Student: The target is a heavy-metal-associated domain-containing protein from Microbacterium, possibly just one domain of it. Its sequence is: MSQFTFEVTGMTCEHCEHAVGSELSRLPGVQNVAADAATGRVSVTHDLPVDRSSWEAAVSEAGYKVGSWPVSHDA

The starting binder is an antibody Fv: VH: EVQLQQPGPVLVKPGASVRMSCKASGYTFTSYYMNWVKQSHGKSLEWIGIISPKLGLAKYNQKFKGKATLTVDTSSSTAYMELNSLTSEDSAVYYCTREPSRRETGPYIDYWGQGTSVTVSS VL: DVVLTQTPLSLPVNIGDQASISCKSTKSLLYSKSINYLDWYLQKPGQSPQLLIYLASNRYSGVPDRFSGSGSGTDFTLKISRVEAEDLGVYYCFQTLVIFTFGSGTKLEIK

Modelled complex:
Amino acid sequence: MSQFTFEVTGMTCEHCEHAVGSELSRLPGVQNVAADAATGRVSVTHDLPVDRSSWEAAVSEAGYKVGSWPVSHDA
Amino acid sequence: EVQLQQPGPVLVKPGASVRMSCKASGYTFTSYYMNWVKQSHGKSLEWIGIISPKLGLAKYNQKFKGKATLTVDTSSSTAYMELNSLTSEDSAVYYCTREPSRRETGPYIDYWGQGTSVTVSS
Amino acid sequence: DVVLTQTPLSLPVNIGDQASISCKSTKSLLYSKSINYLDWYLQKPGQSPQLLIYLASNRYSGVPDRFSGSGSGTDFTLKISRVEAEDLGVYYCFQTLVIFTFGSGTKLEIK
């Protein structure tokens, strides 16, 4: 079980956080999502490798964009 | 005029598999998620899983992993669920349901199929 | 895991009575400060469930105004101001915050 944090631009409301979290949670391997509109950060708890293309598609379906992808390391 | 058409009752033998359809009409199939729900006689509803027709990706309730397989055929606007290794505990009514995108606030299960009754008899 | 518990499990009423159904969640369904991800459905005999109330208090299109939803967090209520014969069936609460979880159901019986 790993956690990965990335940035999402354009989240300005509480529904925005839920929309992003819900769309990501529909993806296989995603176990938990914490989206914070105040910081623009989204943290995903996952048990499958990070799939940037499907995660970007989920964020786009919620109406937002991934801002930056940090270098991901298992801690 | 959104419709989710499901087949009528089916009778199957223990150990067999069944594949049931959910044919969607009246909307853009790839713009909505499809969920599947089990209702045992006299019992509450259980969520089985969800599939994205756009991405072709499915996610399952842990209870139904290995039991249920969700697929879509976008050319026919049809979602499918296959149940394998059937036992009497699988006898239930199975619904497909449409889920709008979470982009907007609103209802998140807005249409139900009429359900397919599956009976597993020895 | 979110568990929804409804009370009562069975609710006998006369036509014209007020009916009240409770749904309690083991976890808060209030996201941030204002949105409660709890819906109410009616399943009439022989039919699939139909939506009545979404996001705790919003009546779905075509639902009579005798149906109202209220509550926040972990405690929610559906009220029917004057029960009619067509209101027979099983009422379910339904959470949409963490995937989906269904309530235990409340059977409304006309007596």

Where is the site?

Tutor: It spans helical residues from Glu14 to Arg26 and from Ser54 to Ala62, plus nearby loops. Numbering is sequential along each chain. H: and L: mark the binder's heavy and light chains, and unprefixed residues are the target's. Every structure and outcome here is a computed prediction, not a laboratory measurement.

Student: Taking the starting design as the parent, would H:p.Glu99Lys, H:p.Ser101Asn and L:p.Leu97Phe make the binder better?

Tutor: Probably not; it looks far worse, with no reliable pose. In the parent's CDR-H3, H:Glu99 forms a salt bridge with Arg26 and H:Ser101 hydrogen-bonds to Glu61, while L:Leu97 only grazes His18. Lysine could repel Arg26, but any of the three changes may contribute.

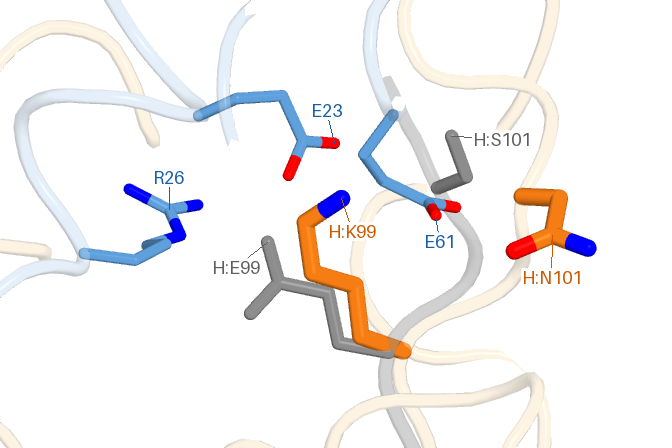
H:p.Glu99Lys and H:p.Ser101Asn are overlaid on the parent's pose near Glu23, Arg26 and Glu61, with old side chains gray, new ones orange and target residues blue. Here and below, any dashes link polar atoms that lie close in one sampled model; the text counts only contacts that most of the models share.

Student: Does H:p.Leu57Asn weaken the interaction?

Tutor: Yes, greatly, by prediction. H:Leu57 in CDR-H2 rests against Pro28, and the variant has no dependable placement. Polar asparagine is presumably a poor partner for proline's nonpolar ring.

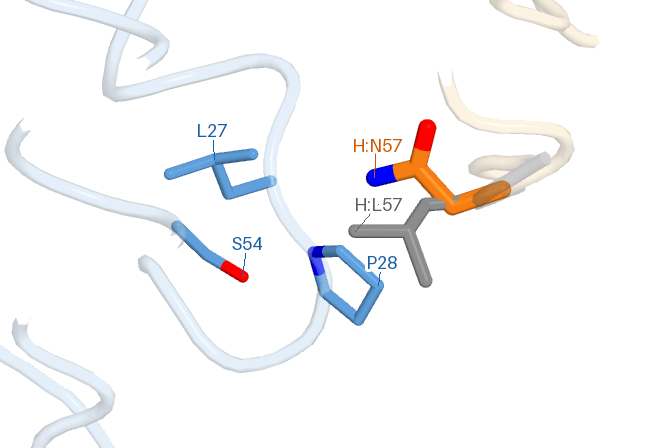
H:p.Leu57Asn is shown with Leu27, Pro28 and Ser54.

Student: Tighter or looser binding after L:p.Tyr31Gly?

Tutor: Much looser, it is predicted, with the pose left uncertain. L:Tyr31 in CDR-L1 lies against Glu17 and His18. Glycine removes the side chain entirely and may also make the loop too flexible.

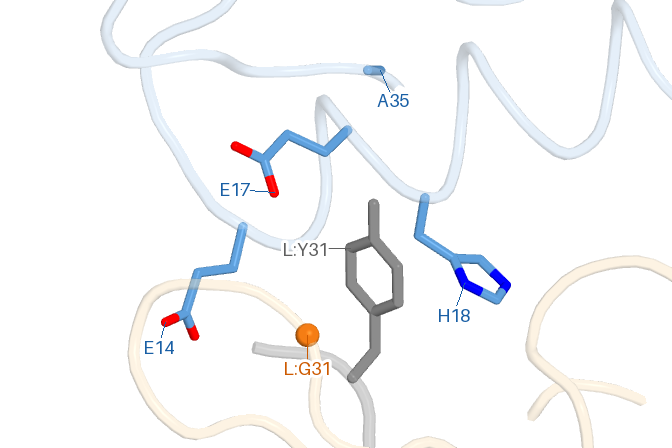
L:p.Tyr31Gly is shown with Glu14, Glu17, His18 and Ala35.

Student: Could you tell me whether H:p.Tyr33Asn, L:p.Tyr31Asn and L:p.Tyr37Lys improve affinity?

Tutor: No, predicted affinity drops sharply, and no convincing complex emerges. H:Tyr33 in CDR-H1 hydrogen-bonds to Glu23 and presses against it and Arg26. L:Tyr37 hydrogen-bonds to His15 and, like L:Tyr31, contacts His18. Losing three rings probably costs much packing, though their shares cannot be separated.

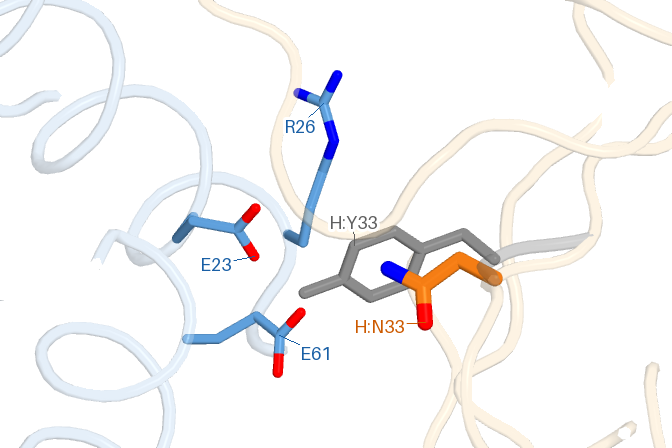
H:p.Tyr33Asn is overlaid on the parent's pose near Glu23, Arg26 and Glu61.

Student: H:p.Tyr108Asp, L:p.Ser32Leu and L:p.Tyr37Trp: keep or toss?

Tutor: Toss; modelled binding worsens. H:Asp108 gains a salt bridge with Arg26, where tyrosine only brushed His15. But L:Leu32 trades serine's Glu14 contact and Glu17 hydrogen bond for packing on His18, and L:Trp37 keeps His18 but loses the His15 bond. L:Ser34 also loses a bond to Glu14, while H:Thr105 and L:Tyr31 lose some packing. These losses seem to outweigh the new charge pair.

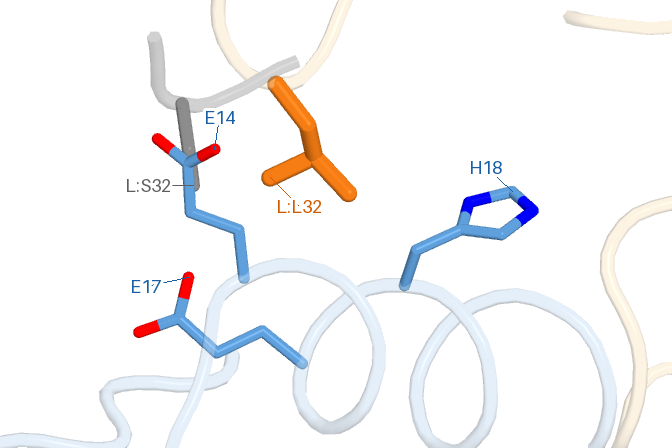
L:p.Ser32Leu is shown with Glu14, Glu17 and His18.

Student: Would H:p.Leu55Tyr make the binder better?

Tutor: Probably not; it looks much worse, without a trustworthy pose. H:Leu55 in CDR-H2 sits against little Ala57, a snug nonpolar contact that may have no room for a long, hydroxyl-tipped ring.

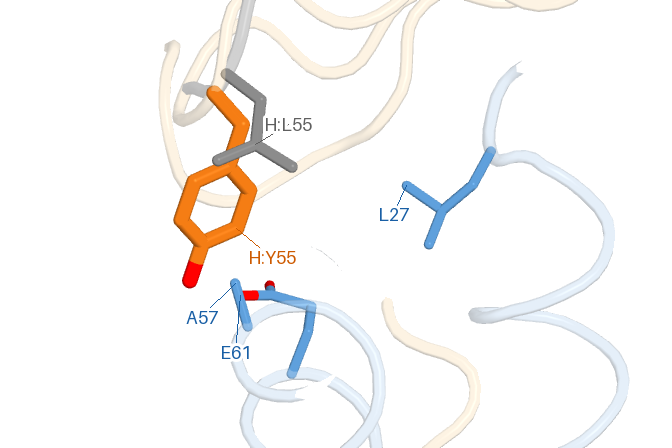
H:p.Leu55Tyr is shown with Leu27, Ala57 and Glu61.

Student: Do H:p.Ile50Pro, H:p.Glu104Arg and L:p.Tyr31Phe weaken the interaction?

Tutor: Yes, severely in the prediction, which settles on no clear arrangement. In the parent, H:Ile50 leans on Arg26 and H:Glu104 hardly reaches His15. Phenylalanine retains the ring that meets Glu17 and His18, so backbone distortion by proline or the charge reversal seems likelier, but neither is isolated.

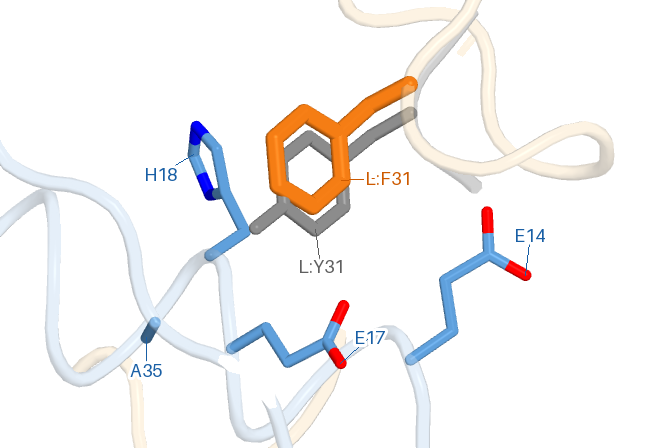
L:p.Tyr31Phe is shown with Glu14, Glu17, His18 and Ala35.

Student: Tighter or looser after H:p.Glu99Gln, L:p.Ser32Ala and L:p.Phe100Val?

Tutor: Far looser, as computed, with no credible docking. Glutamine lacks the charge that pairs with Arg26, alanine cannot make serine's hydrogen bond to Glu17, and valine shrinks a CDR-L3 residue that just skims Arg26. Any of these could matter.

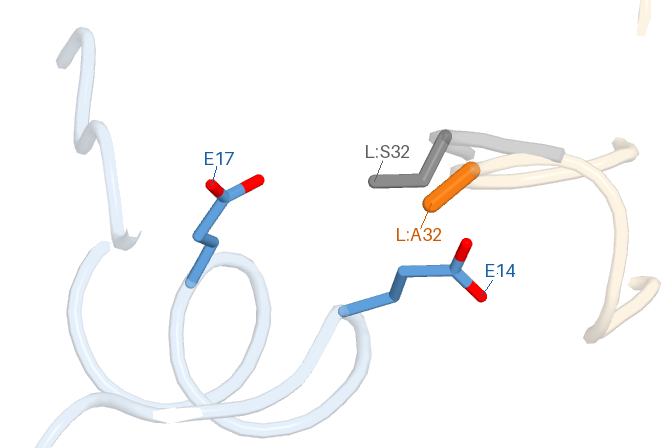
L:p.Ser32Ala is shown with Glu14 and Glu17.

Student: Can you tell me whether H:p.Ser101Gly improves affinity?

Tutor: No, expected affinity falls steeply, and the pose becomes unreliable. H:Ser101 hydrogen-bonds to both the backbone and side chain of Glu61. Glycine offers no substitute contact and may loosen CDR-H3.

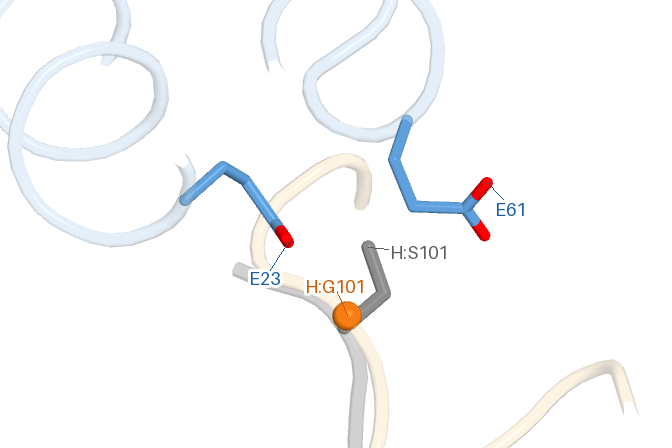
H:p.Ser101Gly is shown with Glu23 and Glu61.

Student: H:p.Ser101His, H:p.Arg102Asn and L:p.Tyr31Gln: keep or toss?

Tutor: Keep; predicted binding improves, and this variant becomes the parent. H:His101 exchanges serine's Glu61 bonds for a hydrogen bond to Glu23 and packing against both glutamates. H:Arg102 bonded to His15, His18 and Glu23 and lay along Ala19 and Ser22, but put its positive charge near Arg26. Neutral H:Asn102 keeps the backbone bond to Glu23 and touches Ala62. L:Gln31 makes no lasting contact, so the ring there is dispensable in this combination. Elsewhere, H:Lys59 gains Leu27, while H:Arg103 lets go of Ser60 and Gly63. Relieved repulsion and the histidine's fit are plausible causes, though no single change can be credited.

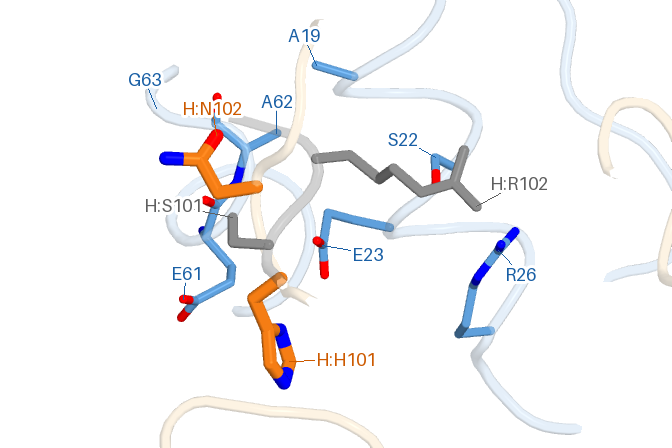
H:p.Arg102Asn and H:p.Ser101His are shown with Ala19, Ser22, Glu23, Arg26, Glu61, Ala62 and Gly63.

Student: Would H:p.Tyr33Ser, H:p.Ala58Tyr and L:p.Ser32Thr improve on that parent?

Tutor: Probably not; it looks far worse, and its placement is doubtful. Serine is likely too short to span Glu23 and Arg26 as H:Tyr33 does. The other changes add bulk where H:Ala58 grazes Pro28 and L:Ser32 bonds to the backbone of Glu14, so the blame may be shared.

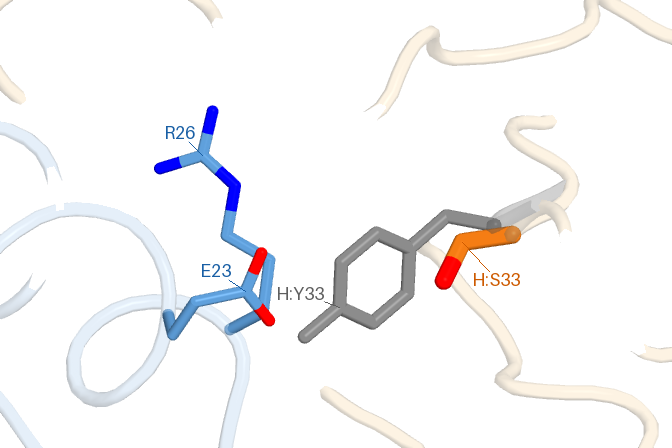
H:p.Tyr33Ser is overlaid on the parent's pose near Glu23 and Arg26.

Student: Does H:p.Glu99Pro weaken the interaction?

Tutor: Yes, the predicted interaction is much weaker, with no firm pose. Proline cannot form the salt bridge with Arg26 and may bend the base of CDR-H3. Lysine and glutamine here also accompany large losses, which suggests that the negative charge matters.

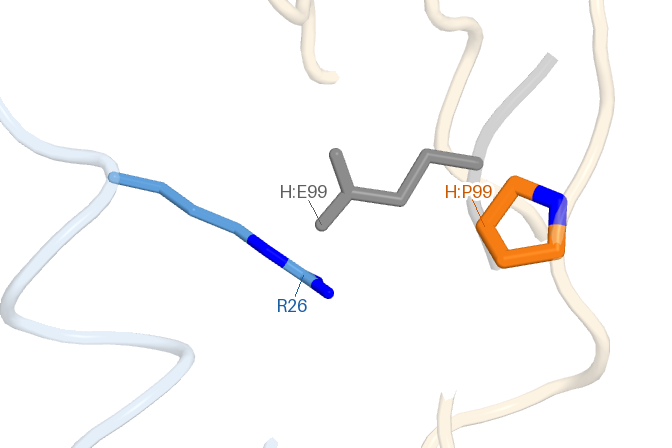
H:p.Glu99Pro is shown with Arg26.

Student: Tighter or looser after H:p.Ala58Leu?

Tutor: Much looser, in the model, and no well-defined complex appears. H:Ala58 scarcely meets Pro28, so the contacts do not explain this. Extra bulk might disturb CDR-H2, which would also fit the variant with tyrosine here.

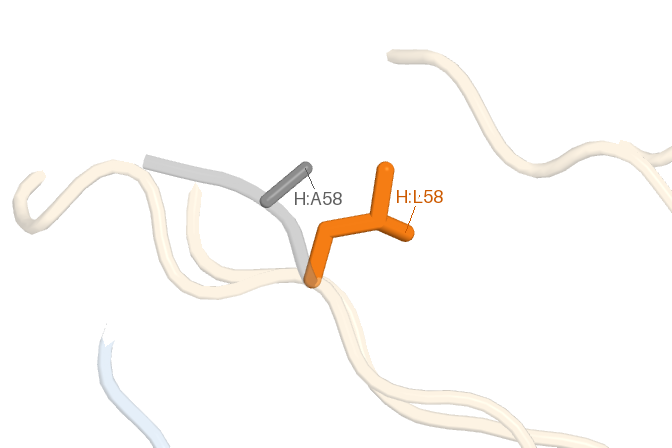
H:p.Ala58Leu is shown, with no target residue close enough to draw.

Student: Could you say whether H:p.Tyr33Gln improves affinity?

Tutor: No, computed affinity drops a long way, and the pose is unresolved. Glutamine can hydrogen-bond but lacks the flat face that H:Tyr33 sets against Glu23 and Arg26. This change stands alone and agrees with the asparagine and serine variants, so the ring probably matters.

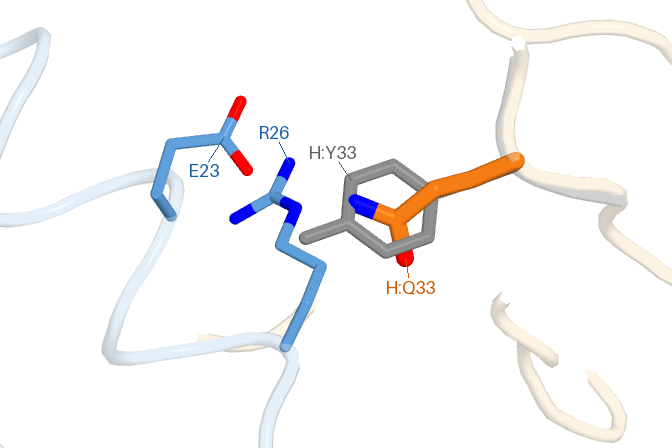
H:p.Tyr33Gln is overlaid on the parent's pose near Glu23 and Arg26.

Student: H:p.Asn102Gln: keep or toss?

Tutor: Keep; modelled binding improves, making this the new parent. H:Gln102 retains the backbone bond to Glu23 and exchanges the Ala62 contact for a hydrogen bond to His18 and packing on His18 and Ser22. One extra methylene seems to supply the reach without arginine's charge. H:Arg103 also settles against Ala62 and Gly63, and H:Thr105 gains a bond to His15, though L:Ile35 loses touch with that histidine.

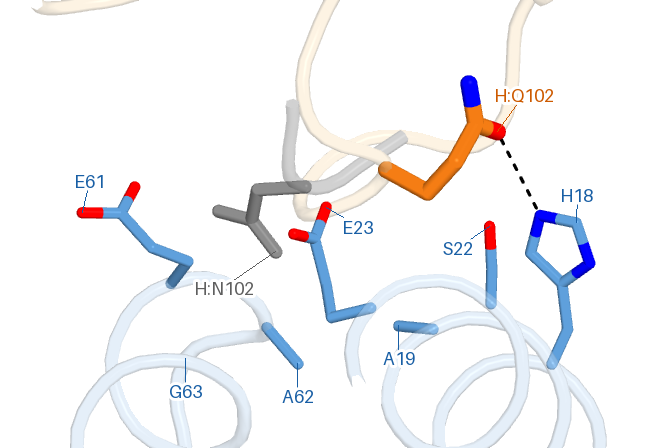
H:p.Asn102Gln is shown with His18, Ala19, Ser22, Glu23, Glu61, Ala62 and Gly63.

Student: Would H:p.Tyr108Arg, L:p.Ser34His and L:p.Tyr37Asp make the binder better?

Tutor: Probably not; it looks about unchanged, so the parent stays. In this parent, H:Tyr108 lies against His18, Ser22 and Arg26 and bonds to Ser22. Arginine bonds to His18 and Ser22 but brings like charge near Arg26. L:His34 keeps serine's bonds to Glu14 and adds packing, while L:Asp37 keeps tyrosine's bond to His18 without the packing. H:Gln102 loses His18, whereas H:Glu99, H:Thr105 and L:Gln31 each gain a contact. Gains and losses apparently cancel.

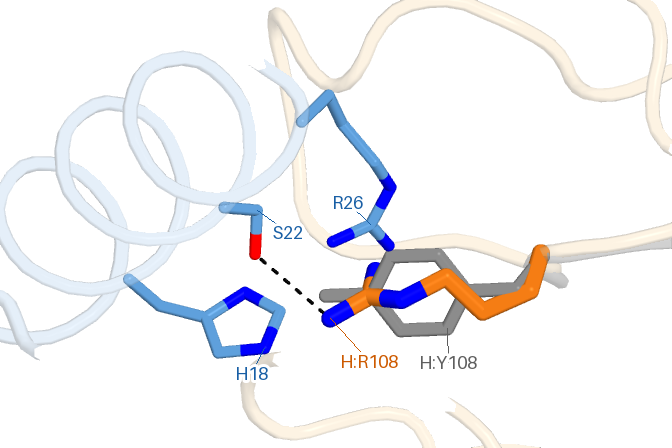
H:p.Tyr108Arg is shown with His18, Ser22 and Arg26.

Student: Which design is best overall?

Tutor: The one carrying H:p.Ser101His, H:p.Arg102Gln and L:p.Tyr31Gln relative to the start. It is predicted to bind far better, with a confidently modelled interface. Its sequence is: VH: EVQLQQPGPVLVKPGASVRMSCKASGYTFTSYYMNWVKQSHGKSLEWIGIISPKLGLAKYNQKFKGKATLTVDTSSSTAYMELNSLTSEDSAVYYCTREPHQRETGPYIDYWGQGTSVTVSS VL: DVVLTQTPLSLPVNIGDQASISCKSTKSLLQSKSINYLDWYLQKPGQSPQLLIYLASNRYSGVPDRFSGSGSGTDFTLKISRVEAEDLGVYYCFQTLVIFTFGSGTKLEIK

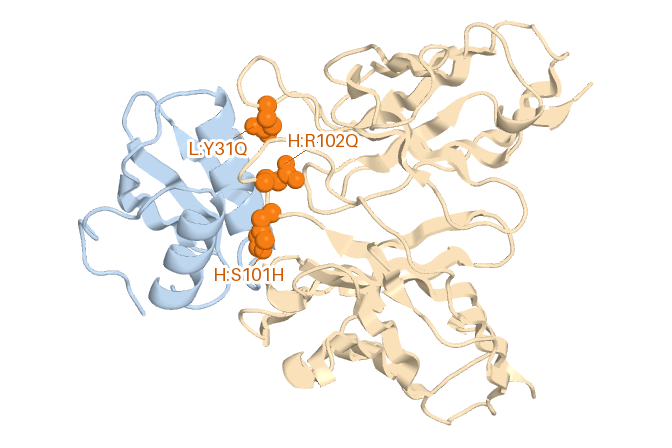
The final complex has the target in pale blue, the binder in pale orange and the side chains that differ from the start as orange spheres.

Student: What does this target want from a binder?

Tutor: The predictions favor a close fit around Glu23 and Arg26: an aromatic ring at H:Tyr33 spanning both, a negative charge at H:Glu99 for Arg26, and neutral, polar H:Gln102 long enough to reach His18. H:His101 fits against Glu23 and Glu61, though its separate benefit is unknown. Toward Ala57 and Pro28, they favor nonpolar H:Leu55 and H:Leu57, with small H:Ala58 alongside.

The best design also pairs H:Lys54 with Glu61 and hydrogen-bonds to Glu14 through L:Ser34 and to His18 through L:Tyr37, although those two light-chain positions tolerate other polar residues in one combination.

The predictions argue against glycine in place of L:Tyr31 or H:Ser101, extra bulk at H:Leu55 or H:Ala58, and stripping Arg26 of its aromatic or acidic partner. More tentatively, they favor keeping positive charge away from Arg26.